Client: The target is tRNA (adenine(22)-N(1))-methyltransferase from Pseudomonas: MAATPFQAANRTVAYNGLTQHITVRLADGLAAIEAGDDITAVSLCGMGGETIRDILDSGKAHLNGRERLILQPNGGEQPLRQWLMENGYQILHEELLRENRFYYEIIVAERAEAMTYTAEQLYFGPLQMQARSREFLAKWQRILREKRKTLASLEQARQAVPEQKVQEIVQQVKWIVQLLA

The starting binder is: MSRRVAVFYEIPLTEGARVLHLRPDGDEPPPFREEDGVLRLSEDPSDVPEVPRRVLLVVLEDARRRERER

Predicted complex (target, then binder):
């Protein structure tokens, strides 16, 4: 019988002697928040950015608006940043880490006066674009190569591909080329 | 899968920090160790995957920054 994630988390907390400090709850996303918890930060990690967005969107009524969001998406950063802007969150800090051959991003956000980010800022990360770390540039150089291969493959296959998808990739290639110039 | 488990952390090392931490798997060890009734982040690499540890360090750094700004 396979252990559920809930049972496994409880076993890990108990094995490490942390039951007086860490409570494991079984809930649908942010419904885990109970009255009187006084949550100061919500950390969502190890998930795709669209999944993080969906958790935040479906559960936002559980937030009081003063919580810091610390988010670690595995891809899908653009739709996550879009949601943050649309819901009155300012992006305060962004990090990029490389572990082996994978890149990981961390986004810190809080409710603030309305912020407007450009489509490129949502795509690349407004603070990542300012920092332009070596890792950031390397990540986008790799993504550029991958997108060029995708475009070449679509042209060679001569299959019916939605024109809108092709134009999206073309636009992204233009943005990345300009970013890296 | 992402909707099934919520892990709530209360981090007494940073005053006023009460963190709801959500991950899709619940069998990774927490990166904390208890020392004399106080939680500390583990420094053992075998206990602390780099990315989850960095996320929690960012939480702690943010909490300390907010406290200084009060």
């Amino acid at each position: 019988m396979a252990a559920t994630p809930f049972q496994a988390a409880n076993r890990t907390v108990a094995y490490n002697g942390l039951t007086q400090h860490i409570t494991v709850r079984l809930a649908d996303g942010l419904a885990a928040i109970e009255a009187g918890d006084d949550i100061t930060a919500v950390s969502l990690c190890g998930m795709g950015g669209e999944t993080i967005r969906d958790i935040l969107d479906s559960g936002k009524a559980h937030l009081n608006g003063r919580e810091r969001l610390i988010l670690q998406p595995n891809g899908g950063e653009q739709p996550l940043r879009q949601w943050l802007m649309e819901n009155g969150y300012q992006i305060l800090h962004e990090e990029l880490l490389r572990e082996n051959r994978f890149y990981y991003e961390i986004i810190v956000a809080e409710r603030a006066e309305a912020m407007t980010y450009t489509a490129e800022q949502l795509y690349f990360g407004p603070l990542q674009m300012q920092a332009r770390s070596r890792e950031f540039l390397a990540k986008w150089q790799r993504i550029l190569r991958e997108k060029r291969k995708t475009l070449a493959s679509l042209e060679q296959a001569r299959q019916a591909v939605p024109e809108q998808k092709v134009q999206e990739i073309v636009q992204q290639v233009k943005w990345i080329v300009q970013l890296l110039a | 899968m992402s909707r099934r488990v919520a892990v709530f952390y209360e981090i007494p090392l940073t005053e006023g920090a009460r963190v709801l931490h959500l991950r899709p798997d619940g069998d990774e060890p927490p990166p904390f160790r208890e020392e004399d009734g106080v939680l500390r982040l583990s420094e053992d690499p075998s206990d602390v995957p780099e990315v989850p540890r960095r996320v929690l360090l960012v939480v702690l750094e943010d909490a300390r920054r907010r406290e200084r700004e009060r």

Consultant: Every structure and outcome here is a computed prediction, not a measurement.

Client: What happens with tyrosine in place of the binder's Arg23, proline in place of Val59 and tyrosine in place of Arg66?

Consultant: Arg23 and Val59 touch target Cys45 and Ile70 respectively, while Arg66 hydrogen-bonds to the backbone of target Thr40 and Arg66. Predicted binding is far weaker, with no reliable placement. Proline may disrupt the binder's helix, though no change is isolated.

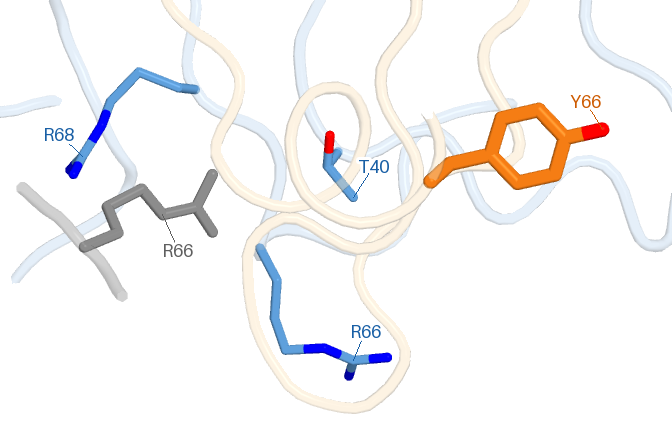
Tyrosine (orange) in place of Arg66 (gray), overlaid on the starting pose near target Thr40, Arg66 and Arg68 (blue). Each close-up shows one of several predicted models, with close polar atoms joined by dashes; some don't hold up in repeat predictions, and the text doesn't count them.

Client: And histidine in place of Phe8, with glutamine in place of Glu10?

Consultant: Phe8 grazes target Thr23 and Arg25, and Glu10 target His21. This mutant outperforms in silico and becomes the current lead. His8 and Gln10 form backbone hydrogen bonds with target Arg25 and Thr23, and their side chains bond to target Gly29 and Asp37. Better strand pairing probably helps.

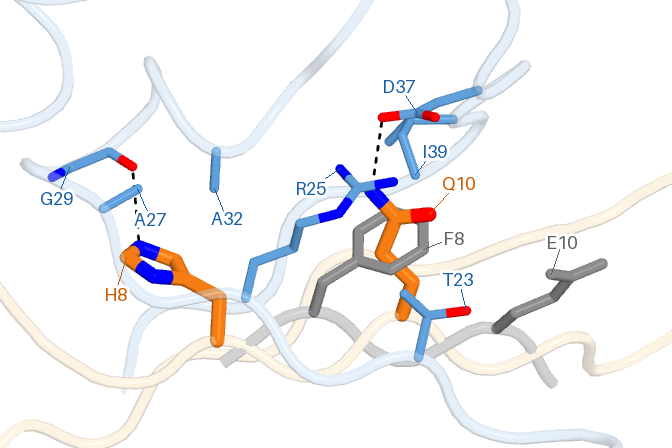
Histidine and glutamine in place of Phe8 and Glu10, overlaid near target Thr23, Arg25, Gly29 and Asp37.

Client: Lysine in place of both Ala17 and Arg33?

Consultant: Ala17 skims target Thr40, and Arg33 target Asn16 and Leu18. The pair is predicted to be severely damaging. No dependable complex emerges, which such faint contacts don't explain.

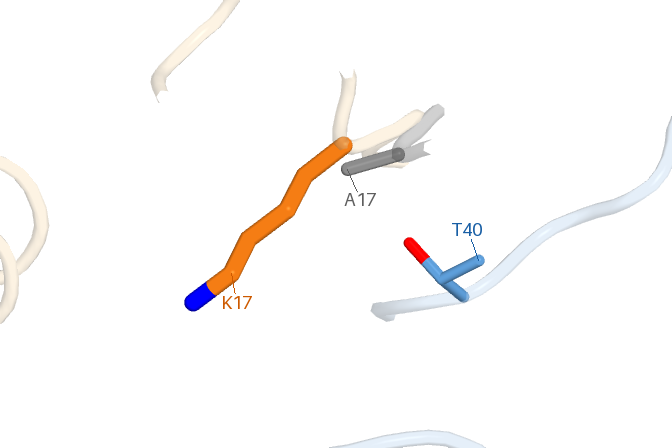
Lysine in place of Ala17, beside target Thr40.

Client: Lysine in place of Arg4, tyrosine in place of Pro29 and threonine in place of Glu34?

Consultant: Arg4 contacts target Asp28, Gly29, Thr51 and Ile55; Pro29 meets target Thr12; Glu34 is peripheral. These changes are expected to reduce affinity. Lys4 hardly engages, and binder Val5 and Ile11 lose contacts, suggesting a looser first strand.

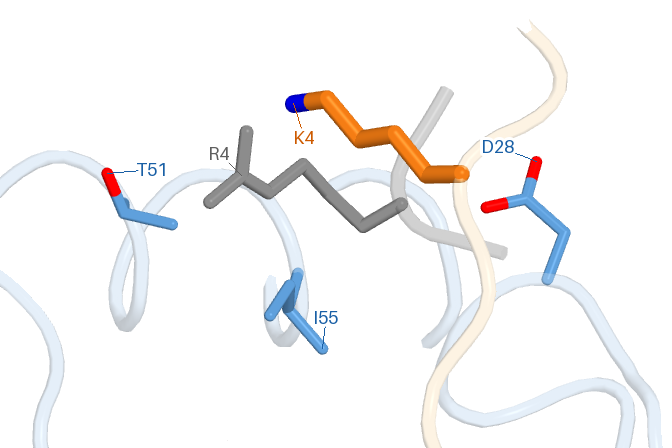
Lysine in place of Arg4, near target Asp28, Thr51 and Ile55.

Client: Arginine in place of Ala6, and alanine in place of Asp27?

Consultant: Ala6 pairs with the backbone of target Ala27, and Asp27 touches target Pro5. Predicted binding is stronger, so both carry forward. Arg6 keeps the pairing, while position 27 lets go. Binder Arg65 and Arg66 gain salt bridges to target Glu110, perhaps offsetting contacts lost at binder Arg4 and Val5.

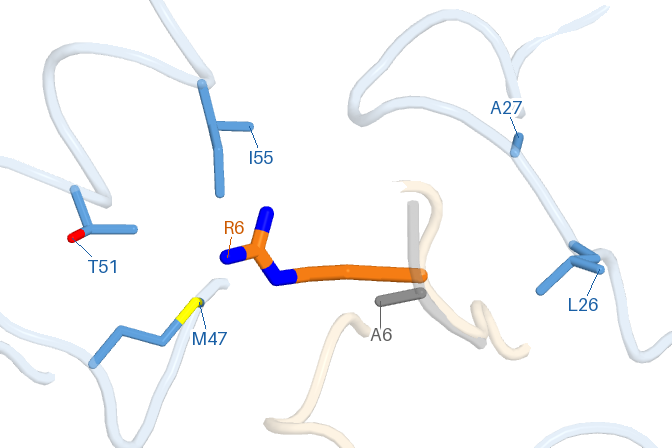
Arginine in place of Ala6, near target Leu26, Ala27 and Met47.

Client: Arginine in place of Pro12, serine in place of Arg23 and alanine in place of Pro24?

Consultant: They lie against target His21, Cys45 (lightly) and Gly46, respectively. The trio is predicted to be advantageous and joins the current lead. Arg12 hydrogen-bonds with target Gln20 and His21, and Ala24 with target Cys45. Unlike proline, both have a backbone NH to donate, which may extend the pairing.

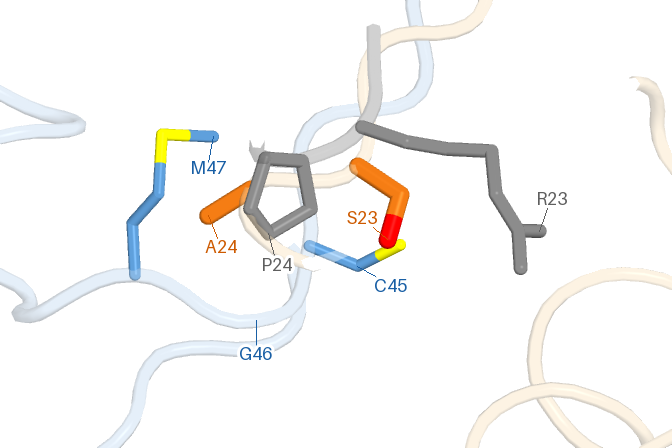
Alanine and serine in place of Pro24 and Arg23, beside target Cys45, Gly46 and Met47.

Client: Leucine in place of Arg18, valine in place of Ala27 and glutamine in place of Phe32?

Consultant: Arg18 covers target Ile39 and pairs with target Thr40 and Ala41; the others make only glancing contact. The mutant underperforms badly in silico, finding no convincing position. Losing Arg18's packing, or weakening the binder's fold at Phe32, could be responsible.

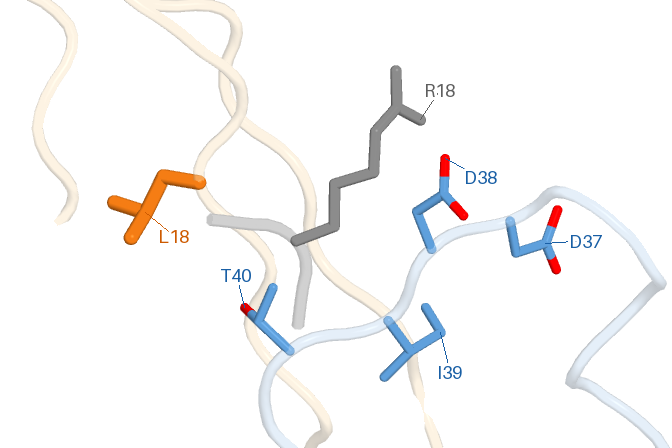
Leucine in place of Arg18, overlaid on the lead's pose near target Asp37, Ile39 and Thr40.

Client: Glutamate in place of both Ala17 and Leu39?

Consultant: Ala17 brushes target Thr40, and Leu39 rests on target His21. Affinity is expected to fall sharply, and the placement becomes uncertain. Charge may suit Leu39's hydrophobic role poorly, but both failed mutants at position 17 also add charge there.

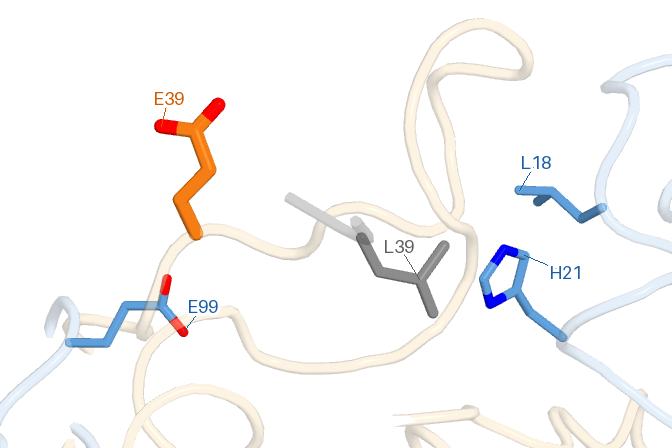
Glutamate in place of Leu39, overlaid on the lead's pose near target Leu18, His21 and Glu99.

Client: Tyrosine in place of Leu20, and leucine in place of Ala27?

Consultant: Leu20 nestles among target Ala32, Ile33 and Ile39, while Ala27 grazes target Pro5 and Ala9. The changes are predicted to be tolerated, without gain, so neither is kept. Tyr20 retains that packing and bonds to target Gly29, and Leu27 meets target Pro5. The hydrophobic patch apparently has room for a ring.

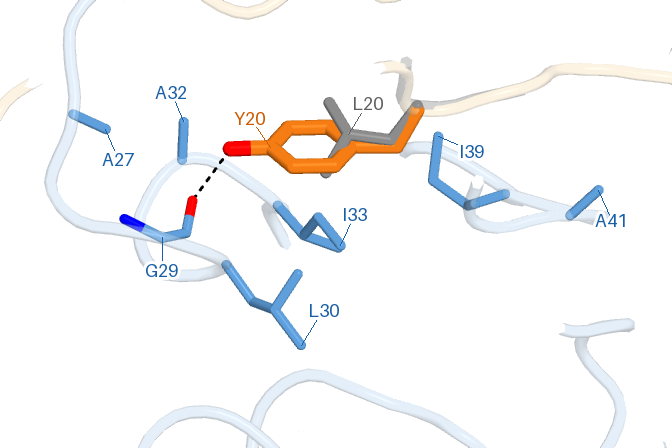
Tyrosine in place of Leu20, among target Gly29, Ala32, Ile33 and Ile39.

Client: Proline in place of Tyr9, and arginine in place of His21?

Consultant: Tyr9 lies across target Ala9, Ile22 and Val24; binder His21 hydrogen-bonds to target Ser43. Predicted binding is much weaker. Both replacements make little contact, and binder His8 loses some of its own, plausibly because proline distorts the strand.

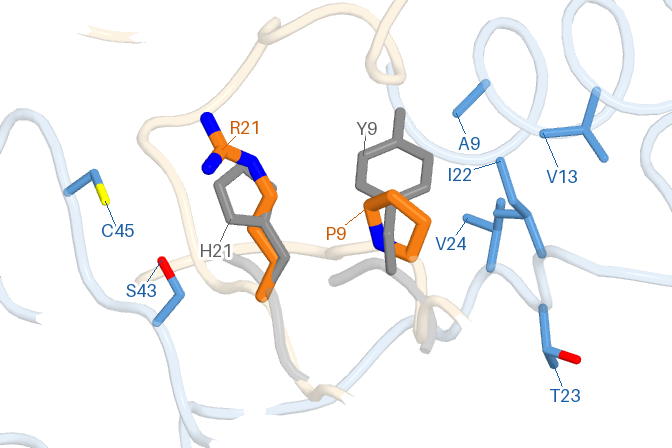
Proline and arginine in place of Tyr9 and His21, near target Ile22, Val24 and Ser43.

Client: Alanine in place of both His8 and Glu50, with phenylalanine in place of Val38?

Consultant: His8 contacts target Arg25, Ala27, Gly29 and Ala32; Glu50 sits near target Glu99; Val38 has no lasting partner. This set is expected to enhance affinity and becomes the current lead. Ala8 keeps only the backbone pairing, so the ring seems dispensable, and Phe38 just reaches target His21. Removing the repulsion between glutamates may contribute.

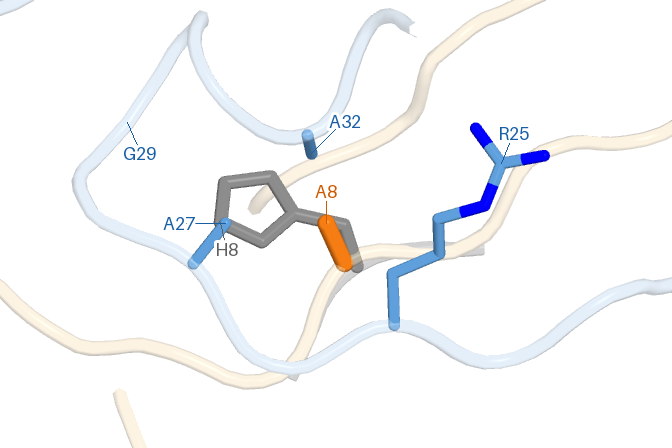
Alanine in place of His8, near target Arg25, Ala27, Gly29 and Ala32.

Client: Leucine in place of Ala24, and tyrosine in place of Val51?

Consultant: Ala24 now only skims target Cys45 and Gly46, while Val51 leans on that cysteine. Predicted binding is essentially unchanged, and the current lead stands. The larger side chains make similar contacts, so extra bulk seems to add little.

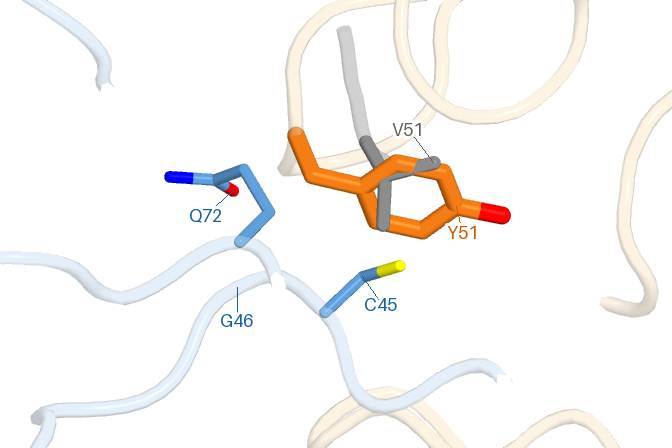
Tyrosine in place of Val51, near target Cys45, Gly46 and Gln72.

Client: Proline in place of Arg4, methionine in place of Leu20 and lysine in place of Leu22?

Consultant: Arg4 is now marginal. Leu20 fills its hydrophobic patch, and Leu22 contacts target Gly29 and Leu44. The combination is predicted to be highly damaging, leaving no trustworthy arrangement. Burying lysine's charge is a likely cause, though unproven.

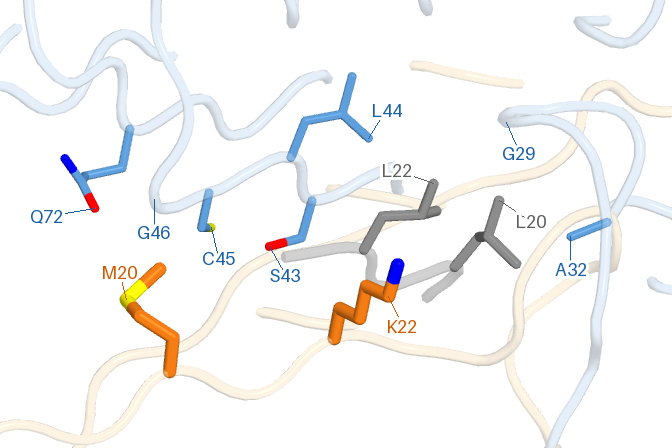
Methionine and lysine in place of Leu20 and Leu22, overlaid on the lead's pose near target Gly29, Ala32 and Leu44.

Client: Lysine in place of Arg12, aspartate in place of Glu34 and glycine in place of Arg66?

Consultant: Arg12 bonds to target Gln20 and His21, Glu34 touches that histidine, and Arg66 engages target Thr40 and Glu110. In silico, the mutant underperforms by a wide margin, with no credible binding mode. Glycine forfeits the salt bridge and may fray the helix, but the other changes could matter too.

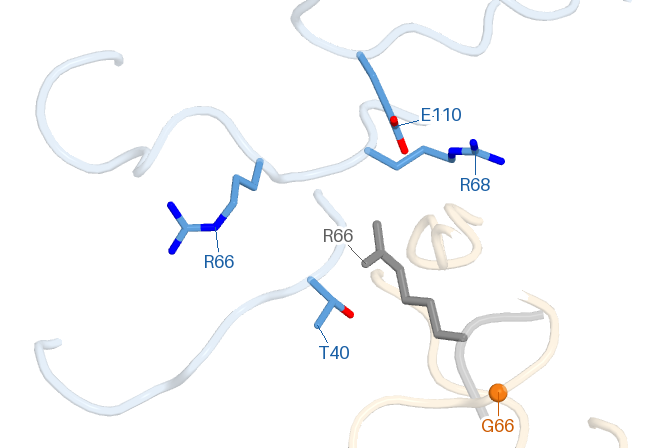
Glycine in place of Arg66, overlaid on the lead's pose near target Thr40, Arg68 and Glu110.

Client: Histidine in place of Tyr9, and arginine in place of Ser23?

Consultant: Tyr9 spans target Ala9, Ile22 and Val24, while Ser23 grazes target Cys45 and Met47. A large drop in affinity is expected. His9 retains only target Ile22, and Arg23 touches target Cys45. Earlier leads carried Arg23, so the smaller, more polar ring is the likelier cause.

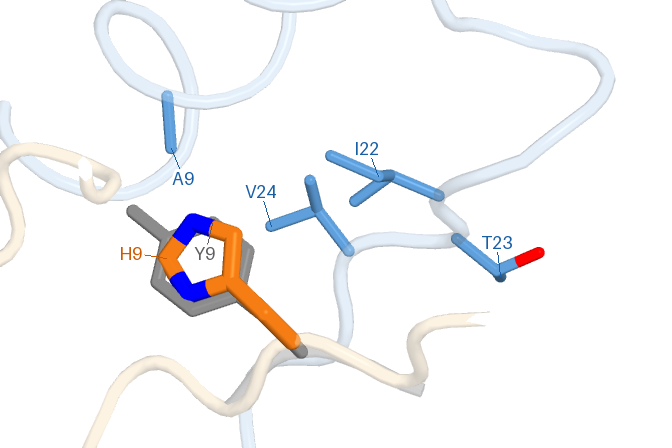
Histidine in place of Tyr9, near target Ala9, Ile22 and Val24.

Client: Glutamate in place of Gln10, lysine in place of Glu34 and leucine in place of Arg66?

Consultant: Gln10 pairs with target Thr23, Glu34 meets target His21, and Arg66 bridges to target Glu110. Predicted binding is weaker. Positions 10 and 34 keep those contacts, but Leu66 merely rests against target Thr40 and Arg68. Its lost polar bonds may explain the decline.

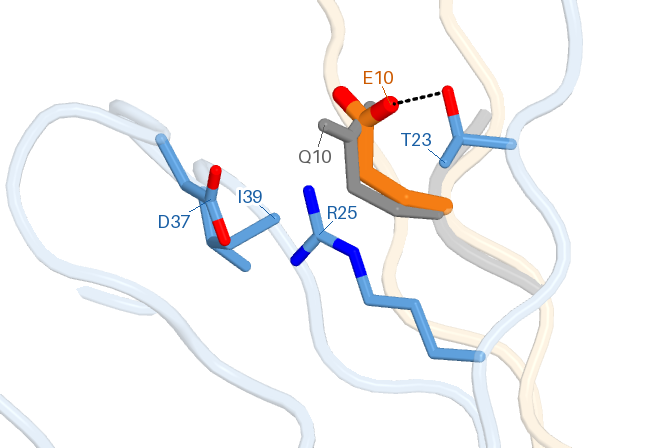
Glutamate in place of Gln10, near target Thr23, Arg25 and Asp37.

Client: Which design is best overall?

Consultant: The lead that gained Ala8, Phe38 and Ala50, whose predicted binding is far stronger than the starting binder's: MSRRVRVAYQIRLTEGARVLHLSADGAEPPPFREEDGFLRLSEDPSDVPAVPRRVLLVVLEDARRRERER

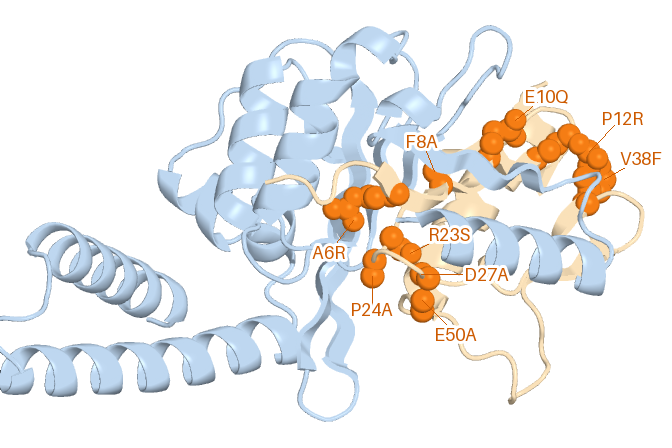
The final complex, with target pale blue, binder pale orange and changed side chains as orange spheres.

Client: What does this target want from a binder?

Consultant: The predictions favor two binder strands paired through their backbones: positions 6–12 along target His21–Ala27, and 18–22 along target Thr40–Cys45. Within them, they favor tyrosine at 9, arginine at 12 and 18, leucine or tyrosine at 20, histidine at 21 and leucine at 22; alanine suffices at 8.

On the binder's helix, hydrophobic Val55, Val58 and Val59 cover target Cys45, Ile70 and Ile106, while Arg54, Asp62 and Arg66 form salt bridges with target Glu95, Arg68 and Glu110.

The predictions argue against proline within the paired strands or helix, charge at 17, 22 or 39, glutamate at 50, and giving up Arg66. Every mutant combines changes, so these individual preferences remain inferences.